Side-chain swaps in a minibinder against glutaredoxin arsenate reductase

The target was glutaredoxin arsenate reductase from Cyanophyceae.

Target sequence: MKKVMFVCKRNSCRSQMAEGFAKTLGAGKIAVTSCGLESSRVHPTAIAMMEEVGIDISGQTSDPIENFNADDYDVVISLCGCGVNLPPEWVTQEIFEDWQLEDPDGQSLEVFRTVRGQVKERVENLIAKIS

Starting binder sequence: QLSDEEIAERLLKIAEKIIKKYNLEEQGILAMEIEGNILVIYMGNYEPDEFYKELFEIINTDEYIVKIFRDEKGKILKIVIRDKRKRRRRKSQ

Modelled complex:
């Protein structure tokens, strides 16, 4: 079973939505967590946007990358274009991708829903590739 | 089985080949670091057009993972090279 880490700068929006989709769509196939270059909180808008599509992420947490060991993960996904800023051990795991999605924080709900859809699509393709 | 010292030695040889090929007199490489089985090379103003072709003449991708990071203009910022052959083990007991 592949272990997947989703990374954003603050682990508040994009990586939280990715974790939610991946846990739901990849249940029984992958093990999933998320972290950030900085810790923050799960953004209330991300919780609301995921609730719209029937996924409860309110129990997820925002955690700094320092709490994790890169060797524990097979797949590392940056959602933020942050690959250049990640510690080298995180970008050299078996699979590393940088999806470079727009940061929806502080933007309209329309932008948030667009990014949510992009995250969902990318997560679906990832699960199909690694399962 | 390679020791930590043998892994570092192999990474140094790769770094030397890259420096020789691309560090055309103070223009190519700003710094490098080795930690464990990972080599990081920070690049200067080197032209990237033939970089990846020439790099893979030096590096056996069966043995190494190579990641190249670029700025918005396509210039190479850094190269990260990981030896695949030894996974890091923290527990000695």
């Amino acid at each position: 079973m592949k272990k997947v880490m989703f990374v954003c700068k603050r682990n508040s929006c994009r990586s939280q939505m990715a974790e939610g989709f991946a846990k739901t769509l990849g249940a029984g196939k992958i093990a999933v967590t998320s972290c950030g270059l900085e810790s923050s909180r799960v953004h209330p808008t991300a919780i609301a946007m995921m609730e719209e599509v029937g996924i409860d992420i309110s129990g997820q947490t925002s955690d700094p990358i320092e709490n994790f060991n890169a060797d524990d993960y097979d797949v590392v996904i940056s959602l933020c274009g942050c690959g250049v800023n990640l510690p080298p051990e995180w970008v050299t795991q078996e699979i590393f991708e940088d999806w470079q999605l727009e940061d929806p924080d502080g933007q309209s709900l329309e932008v948030f829903r667009t990014v949510r859809g992009q995250v969902k699509e990318r997560v679906e393709n990832l699960i199909a590739k690694i399962s | 089985q390679l020791s930590d010292e043998e892994i570092a030695e192999r990474l140094l040889k790769i770094a030397e080949k890259i420096i020789k090929k691309y560090n055309l007199e103070e223009q190519g490489i700003l710094a490098m670091e080795i930690e464990g089985n990972i080599l990081v090379i920070y690049m200067g103003n080197y032209e990237p057009d033939e970089f990846y072709k020439e790099l893979f003449e030096i590096i056996n991708t069966d043995e190494y993972i190579v990641k190249i990071f670029r700025d918005e203009k396509g210039k190479i910022l850094k190269i990260v090279i990981r030896d695949k052959r030894k996974r890091r083990r923290r527990k000695s007991q």

All structures and binding effects here were computed, and would need to be confirmed by experiment.

The first mutant changed R to K at position 90 of the binder, and predicted affinity stayed about the same. The loop arginine had only grazed target N69, and the lysine found no lasting partner, so little was at stake. The starting design remained the parent sequence.

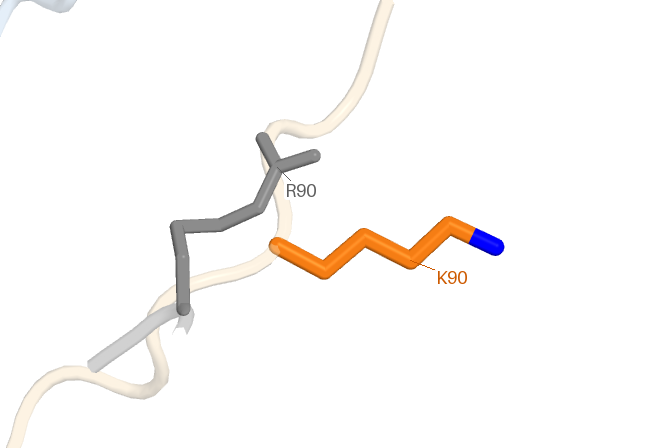
R to K at position 90, with the old side chain overlaid in gray and the new one in orange; target residues, otherwise blue, are too distant to appear. Throughout, dashed lines are the polar contacts of just the one model drawn; the text follows the consensus of the predictions, so the two can differ.

Swapping I to E at position 38 together with I to F at position 65 was computed to be unfavorable. From their strands, binder I38 had rested against target P88 and E89, and binder I65 against target T92. The mutant could not be placed reliably. Repulsion from target E89 and crowding by the ring were both plausible, but could not be separated.

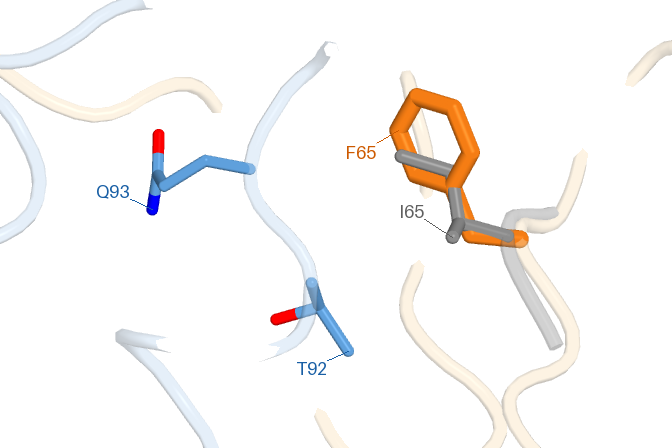
I to F at position 65, overlaid on the earlier pose beside target T92 and Q93.

With V to N at position 80 and R to M at position 88, predicted affinity fell. Binder V80, on the fifth strand, had packed against target P88 and T92, whereas binder R88 only brushed target D71 from a loop. No dependable pose emerged. An amide in a nonpolar contact seemed the likelier problem, although the pairing left that unproven.

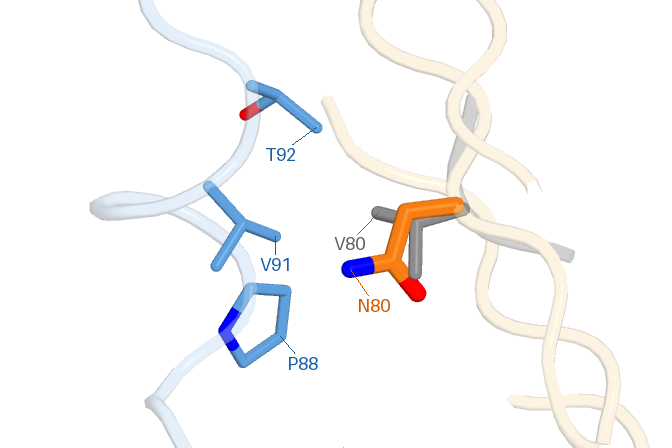
V to N at position 80, with target P88, V91 and T92.

The combination of R to Q at position 82 and R to K at position 88 was expected to reduce affinity. Binder R82, also on the fifth strand, had lain against target T92 and hydrogen-bonded to its backbone and to target Q93, far more than binder R88 contributed. The mutant's placement was uncertain, but the shorter, neutral glutamine may have been a poor substitute.

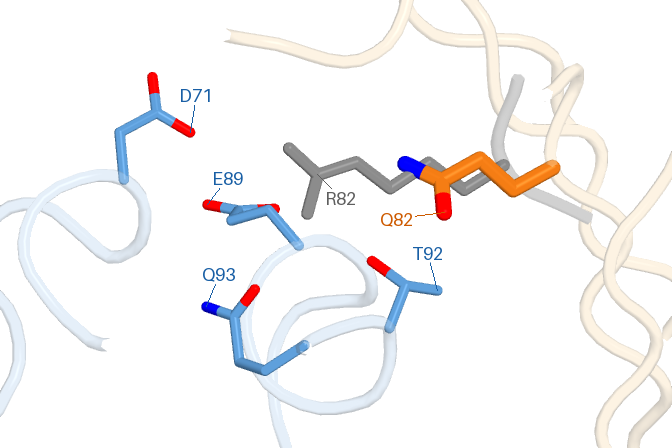
R to Q at position 82, with target D71, E89, T92 and Q93.

Changing E to S at position 54 left predicted affinity essentially unchanged. In this pose, neither side chain engaged the target consistently from its loop, and the swap was not kept.

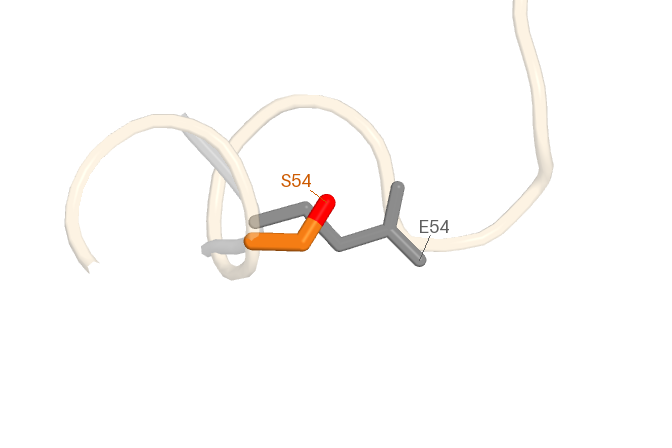
E to S at position 54, with no target residue near enough to draw.

Replacing F with N at position 69 was computed to be unfavorable. The ring, on the binder's fourth strand, had covered target G83, V84 and V91, and without it the model found no convincing arrangement. A small polar amide presumably could not bury that hydrophobic patch.

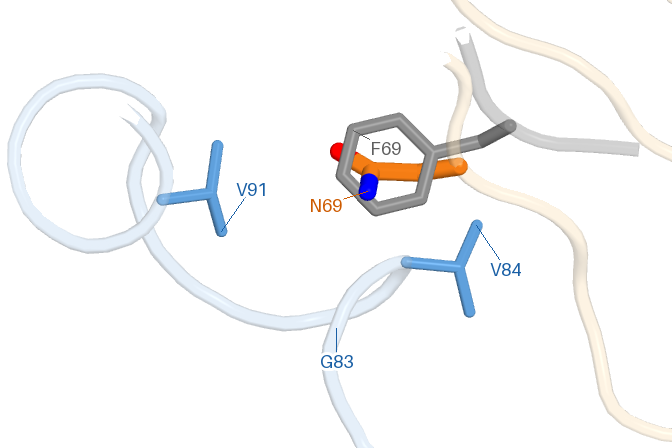
F to N at position 69, with target G83, V84 and V91.

The next mutant paired V to K at position 40 with F to T at position 69, and predicted affinity fell. Binder V40 had sat against target P88, while binder F69 covered the hydrophobic patch. The new complex was poorly defined. Either a charge against proline or the missing ring could have been responsible.

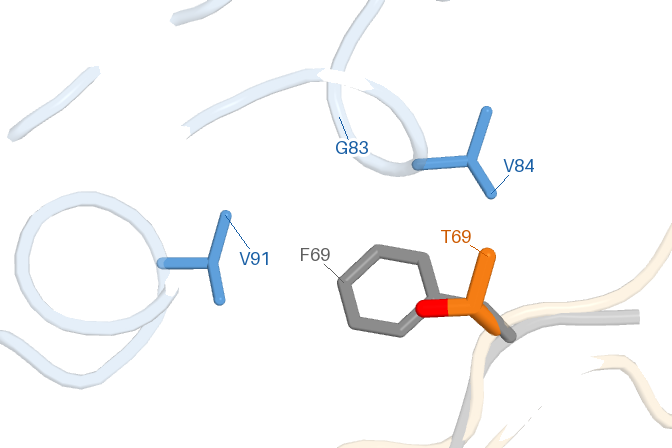
F to T at position 69, overlaid on the earlier pose beside target G83, V84 and V91.

On its own, R to K at position 88 was computed to be neutral and was set aside. Only a glancing contact with target D71 disappeared. This pointed to the swap at binder position 82 as the cause of the earlier double mutant's decline.

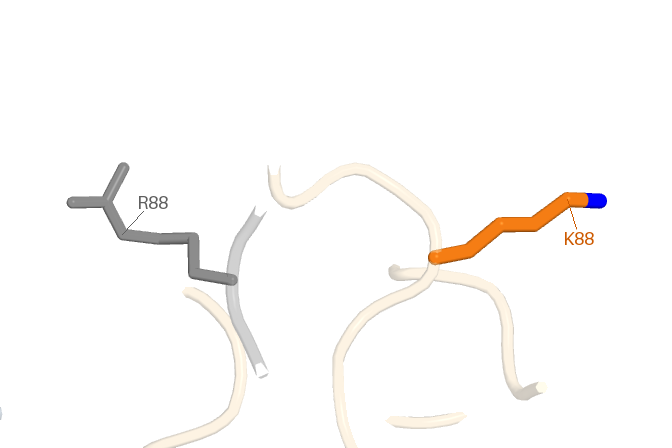
R to K at position 88, with the old binder overlaid on the new pose and no target residue in range.

When F to A at position 56 was combined with K to V at position 67, predicted affinity rose sharply. On the third strand, binder F56 had made no stable contact, while the alanine just reached target F96. On the fourth, binder K67 had skimmed target V91, T92 and F96, while the valine packed against V91. The binder also shifted, bringing its Y46 onto target V84, its E54 onto target G81, and its P48 backbone into a hydrogen bond with target N85. Less bulk and a better hydrophobic match may have allowed closer seating, though neither swap could be credited alone. This mutant became the parent sequence.

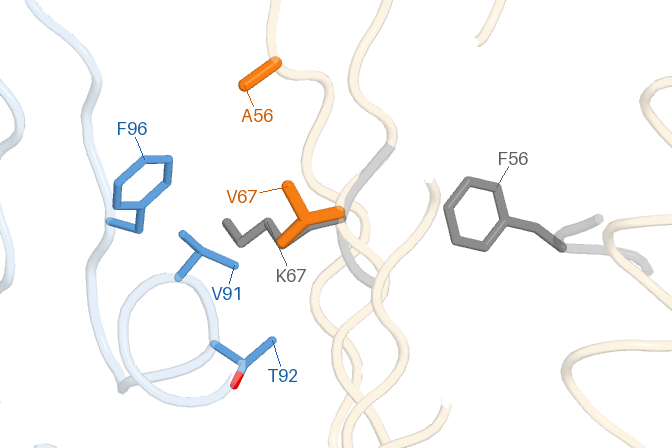
K to V at position 67 and F to A at position 56, with target V91, T92 and F96.

From there, A to W at position 56 was expected to reduce affinity. Tryptophan gave up alanine's light touch on target F96, the pose moved, and the new contacts of binder Y46, P48 and E54 with target V84, N85 and G81 were lost. Since neither large aromatic engaged the target, a small residue here probably permitted the better seating.

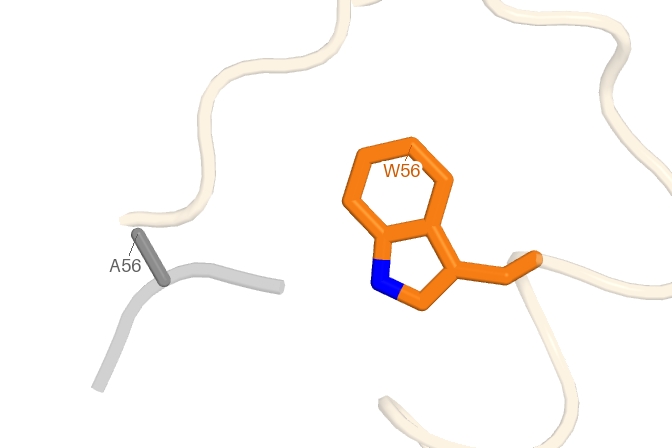
A to W at position 56, with the old binder overlaid on the new pose and no target residue nearby.

A mutant carrying E to Q at position 54 and R to Q at position 82 was computed to be unfavorable. Binder E54 had hydrogen-bonded to the backbone of target G83 and V84, but lay near the like charge of target D98. Glutamine bonded instead to D98 and the target G81 backbone. Binder Q82 still held target T92 but lost the salt bridge that arginine made with target D71 in this pose. The lost interactions may have outweighed any relief of repulsion.

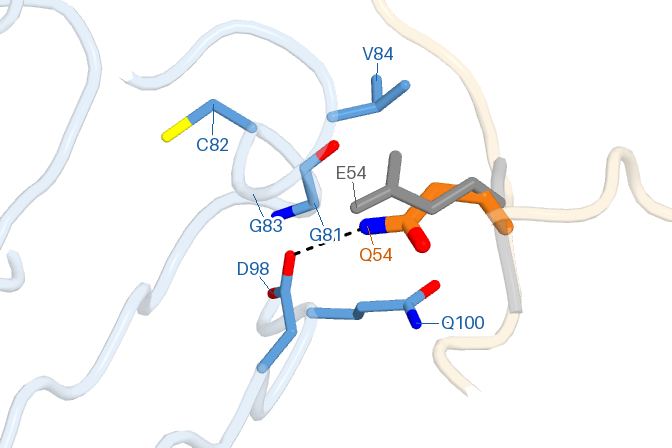
E to Q at position 54, with target G81, C82, G83, V84, D98 and Q100.

Swapping F to H at position 51 made no appreciable difference to predicted affinity. The loop phenylalanine had no persistent contact at this stage, and histidine only grazed target C80. A hydrogen bond to target N85 passed from binder P48 to Y46, apparently an even trade. The parent sequence stood.

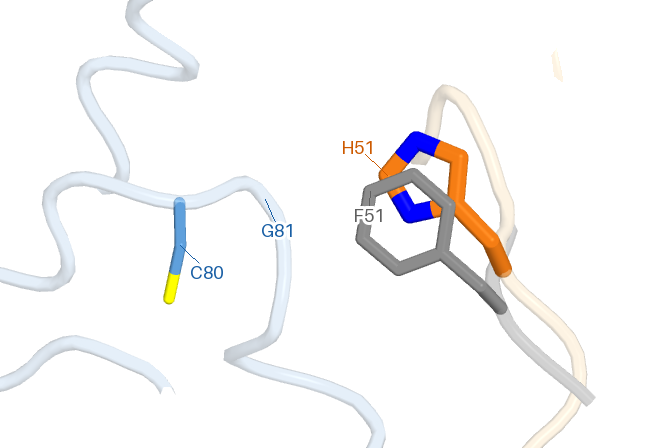
F to H at position 51, with target C80 and G81.

After P to Y at position 48, predicted affinity fell steeply. The proline's backbone had hydrogen-bonded to target N85, whereas tyrosine held on to nothing. The binder moved, its Y46 leaving target V84 and its E54 losing contacts with target G81 and G83. Proline's rigidity may have kept the loop in a useful shape.

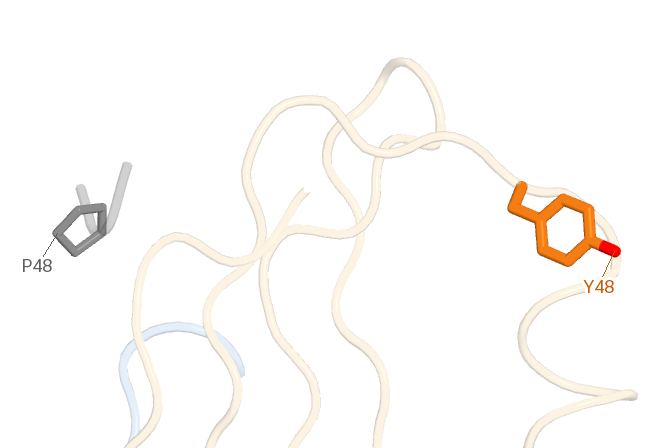
P to Y at position 48, with the old binder overlaid on the new pose and no target residue close enough to show.

Together, I to A at position 38 and R to Q at position 82 were computed to be strongly unfavorable. Alanine scarcely reached target P88, where isoleucine had covered both P88 and E89. Glutamine again stayed on target T92 but forfeited the salt bridge to target D71. Binder E54 gained packing against target G83, apparently too little to offset the combined losses.

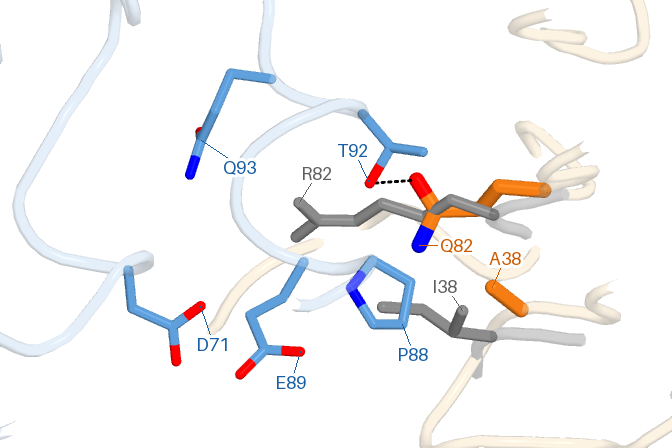
R to Q at position 82 and I to A at position 38, with target D71, P88, E89, T92 and Q93.

Made in the current parent sequence, E to S at position 54 was expected to enhance affinity. Serine kept the contacts with target V84 and Q100, exchanged a hydrogen bond to the target G83 backbone for bonds to that of G81, and removed the negative charge near target D98. Binder Y52 took over from Y46 and P48 at target V84 and N85. A small, neutral hydroxyl probably suited this exposed backbone, an advantage it could not offer earlier, when position 54 was not engaged. This mutant became the parent sequence.

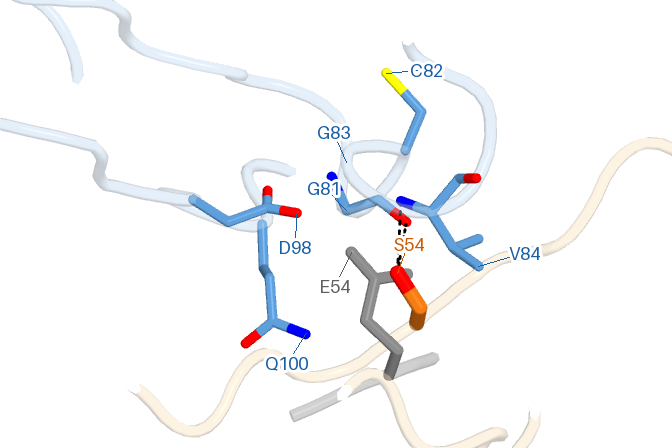
E to S at position 54, with target G81, C82, G83, V84, D98 and Q100.

Exchanging K for M at position 78 was expected to reduce affinity greatly. From the fifth strand, lysine had both packed against target V84 and hydrogen-bonded to its backbone, whereas methionine could only pack. The pose shifted, and although binder R82 gained a hydrogen bond to target T92, binder F51 lost the packing it had by then acquired on target K9, L37 and C82. The lysine's amino group seemed to anchor the orientation.

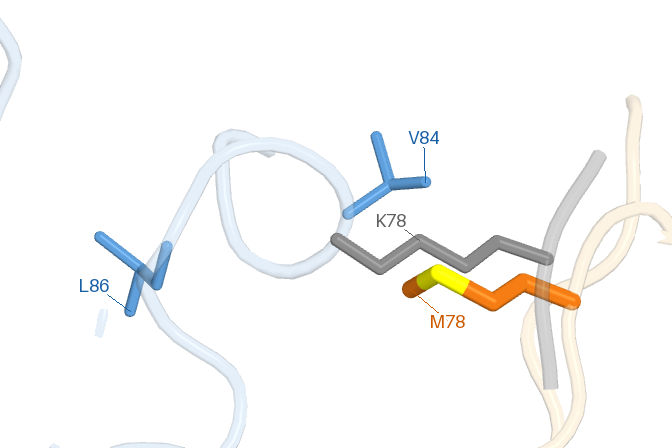
K to M at position 78, with target V84 and L86.

With I to Y at position 65, predicted affinity fell a long way. Isoleucine had fitted against target T92, and the mutant had no trustworthy placement. The site probably lacked room for a ring, consistent with the earlier double mutant that put phenylalanine here.

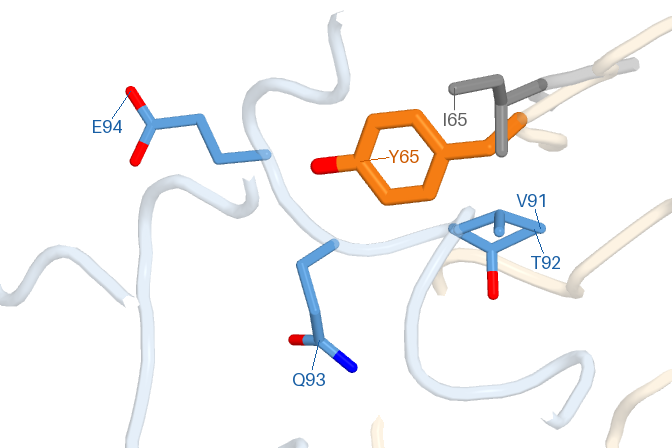
I to Y at position 65, with target V91, T92, Q93 and E94.

Trimming I to V at position 34 was computed to have little effect. Neither residue made sustained contact with the target from the binder's first strand, and isoleucine was retained.

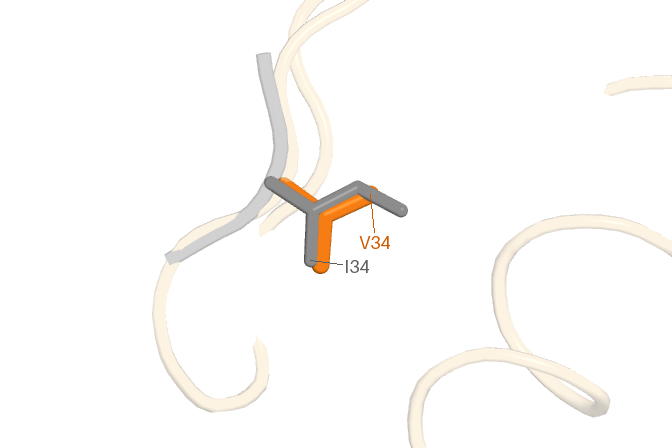
I to V at position 34, with no target residue within drawing distance.

For Y to Q at position 52, predicted affinity held about level. The loop's backbone hydrogen bond to target N85 survived, and binder Y46 replaced the lost packing on target V84, which may explain the tolerance. The swap was not carried forward.

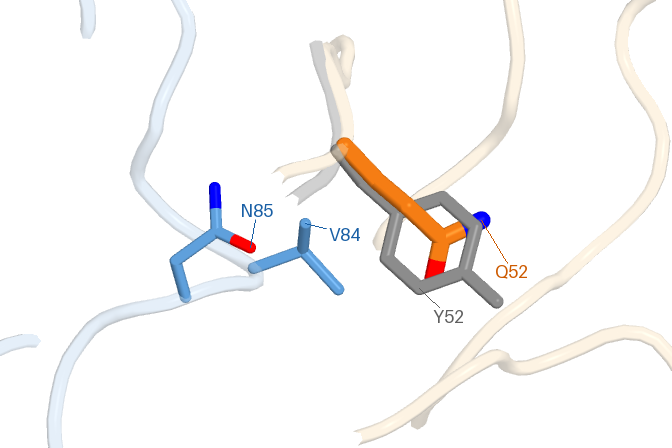
Y to Q at position 52, with target V84 and N85.

The best design therefore carried E to S at position 54, F to A at position 56 and K to V at position 67. Its predicted affinity was far above that of the start, and its interface was modelled with confidence.

Final binder sequence: QLSDEEIAERLLKIAEKIIKKYNLEEQGILAMEIEGNILVIYMGNYEPDEFYKSLAEIINTDEYIVVIFRDEKGKILKIVIRDKRKRRRRKSQ

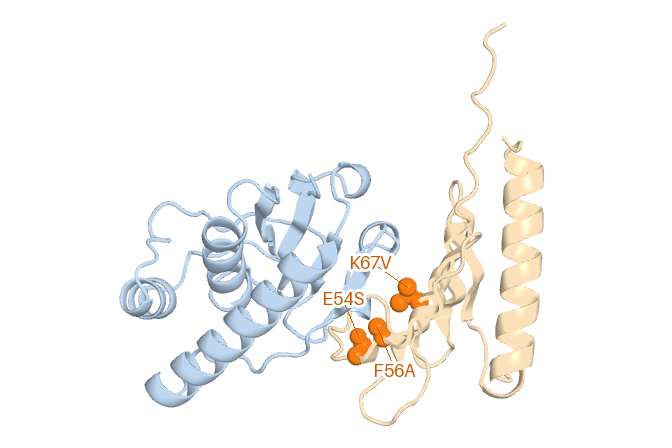
The final complex, with the target in pale blue, the binder in pale orange and the side chains that differ from the start as orange spheres.

Overall, the predictions favored a hydrophobic sheet face laid across target V84, P88, V91 and T92, with branched aliphatic residues at binder positions 38, 40, 65 and 80 and an aromatic ring at 69. The evidence was firmest for 65 and 69, which were changed singly. Long, basic side chains at binder positions 78 and 82 added hydrogen bonds to the backbone of target V84 and T92. The preferred pose came with a small residue at binder position 56 alongside valine at 67, proline at 48, and a small, neutral hydrogen-bonding residue at 54 facing target G81 to V84. The predictions argued against bulky rings at binder positions 48, 56 and 65, polar or undersized residues on the hydrophobic face, an acid beside target D98, and neutral replacements for binder K78 or R82.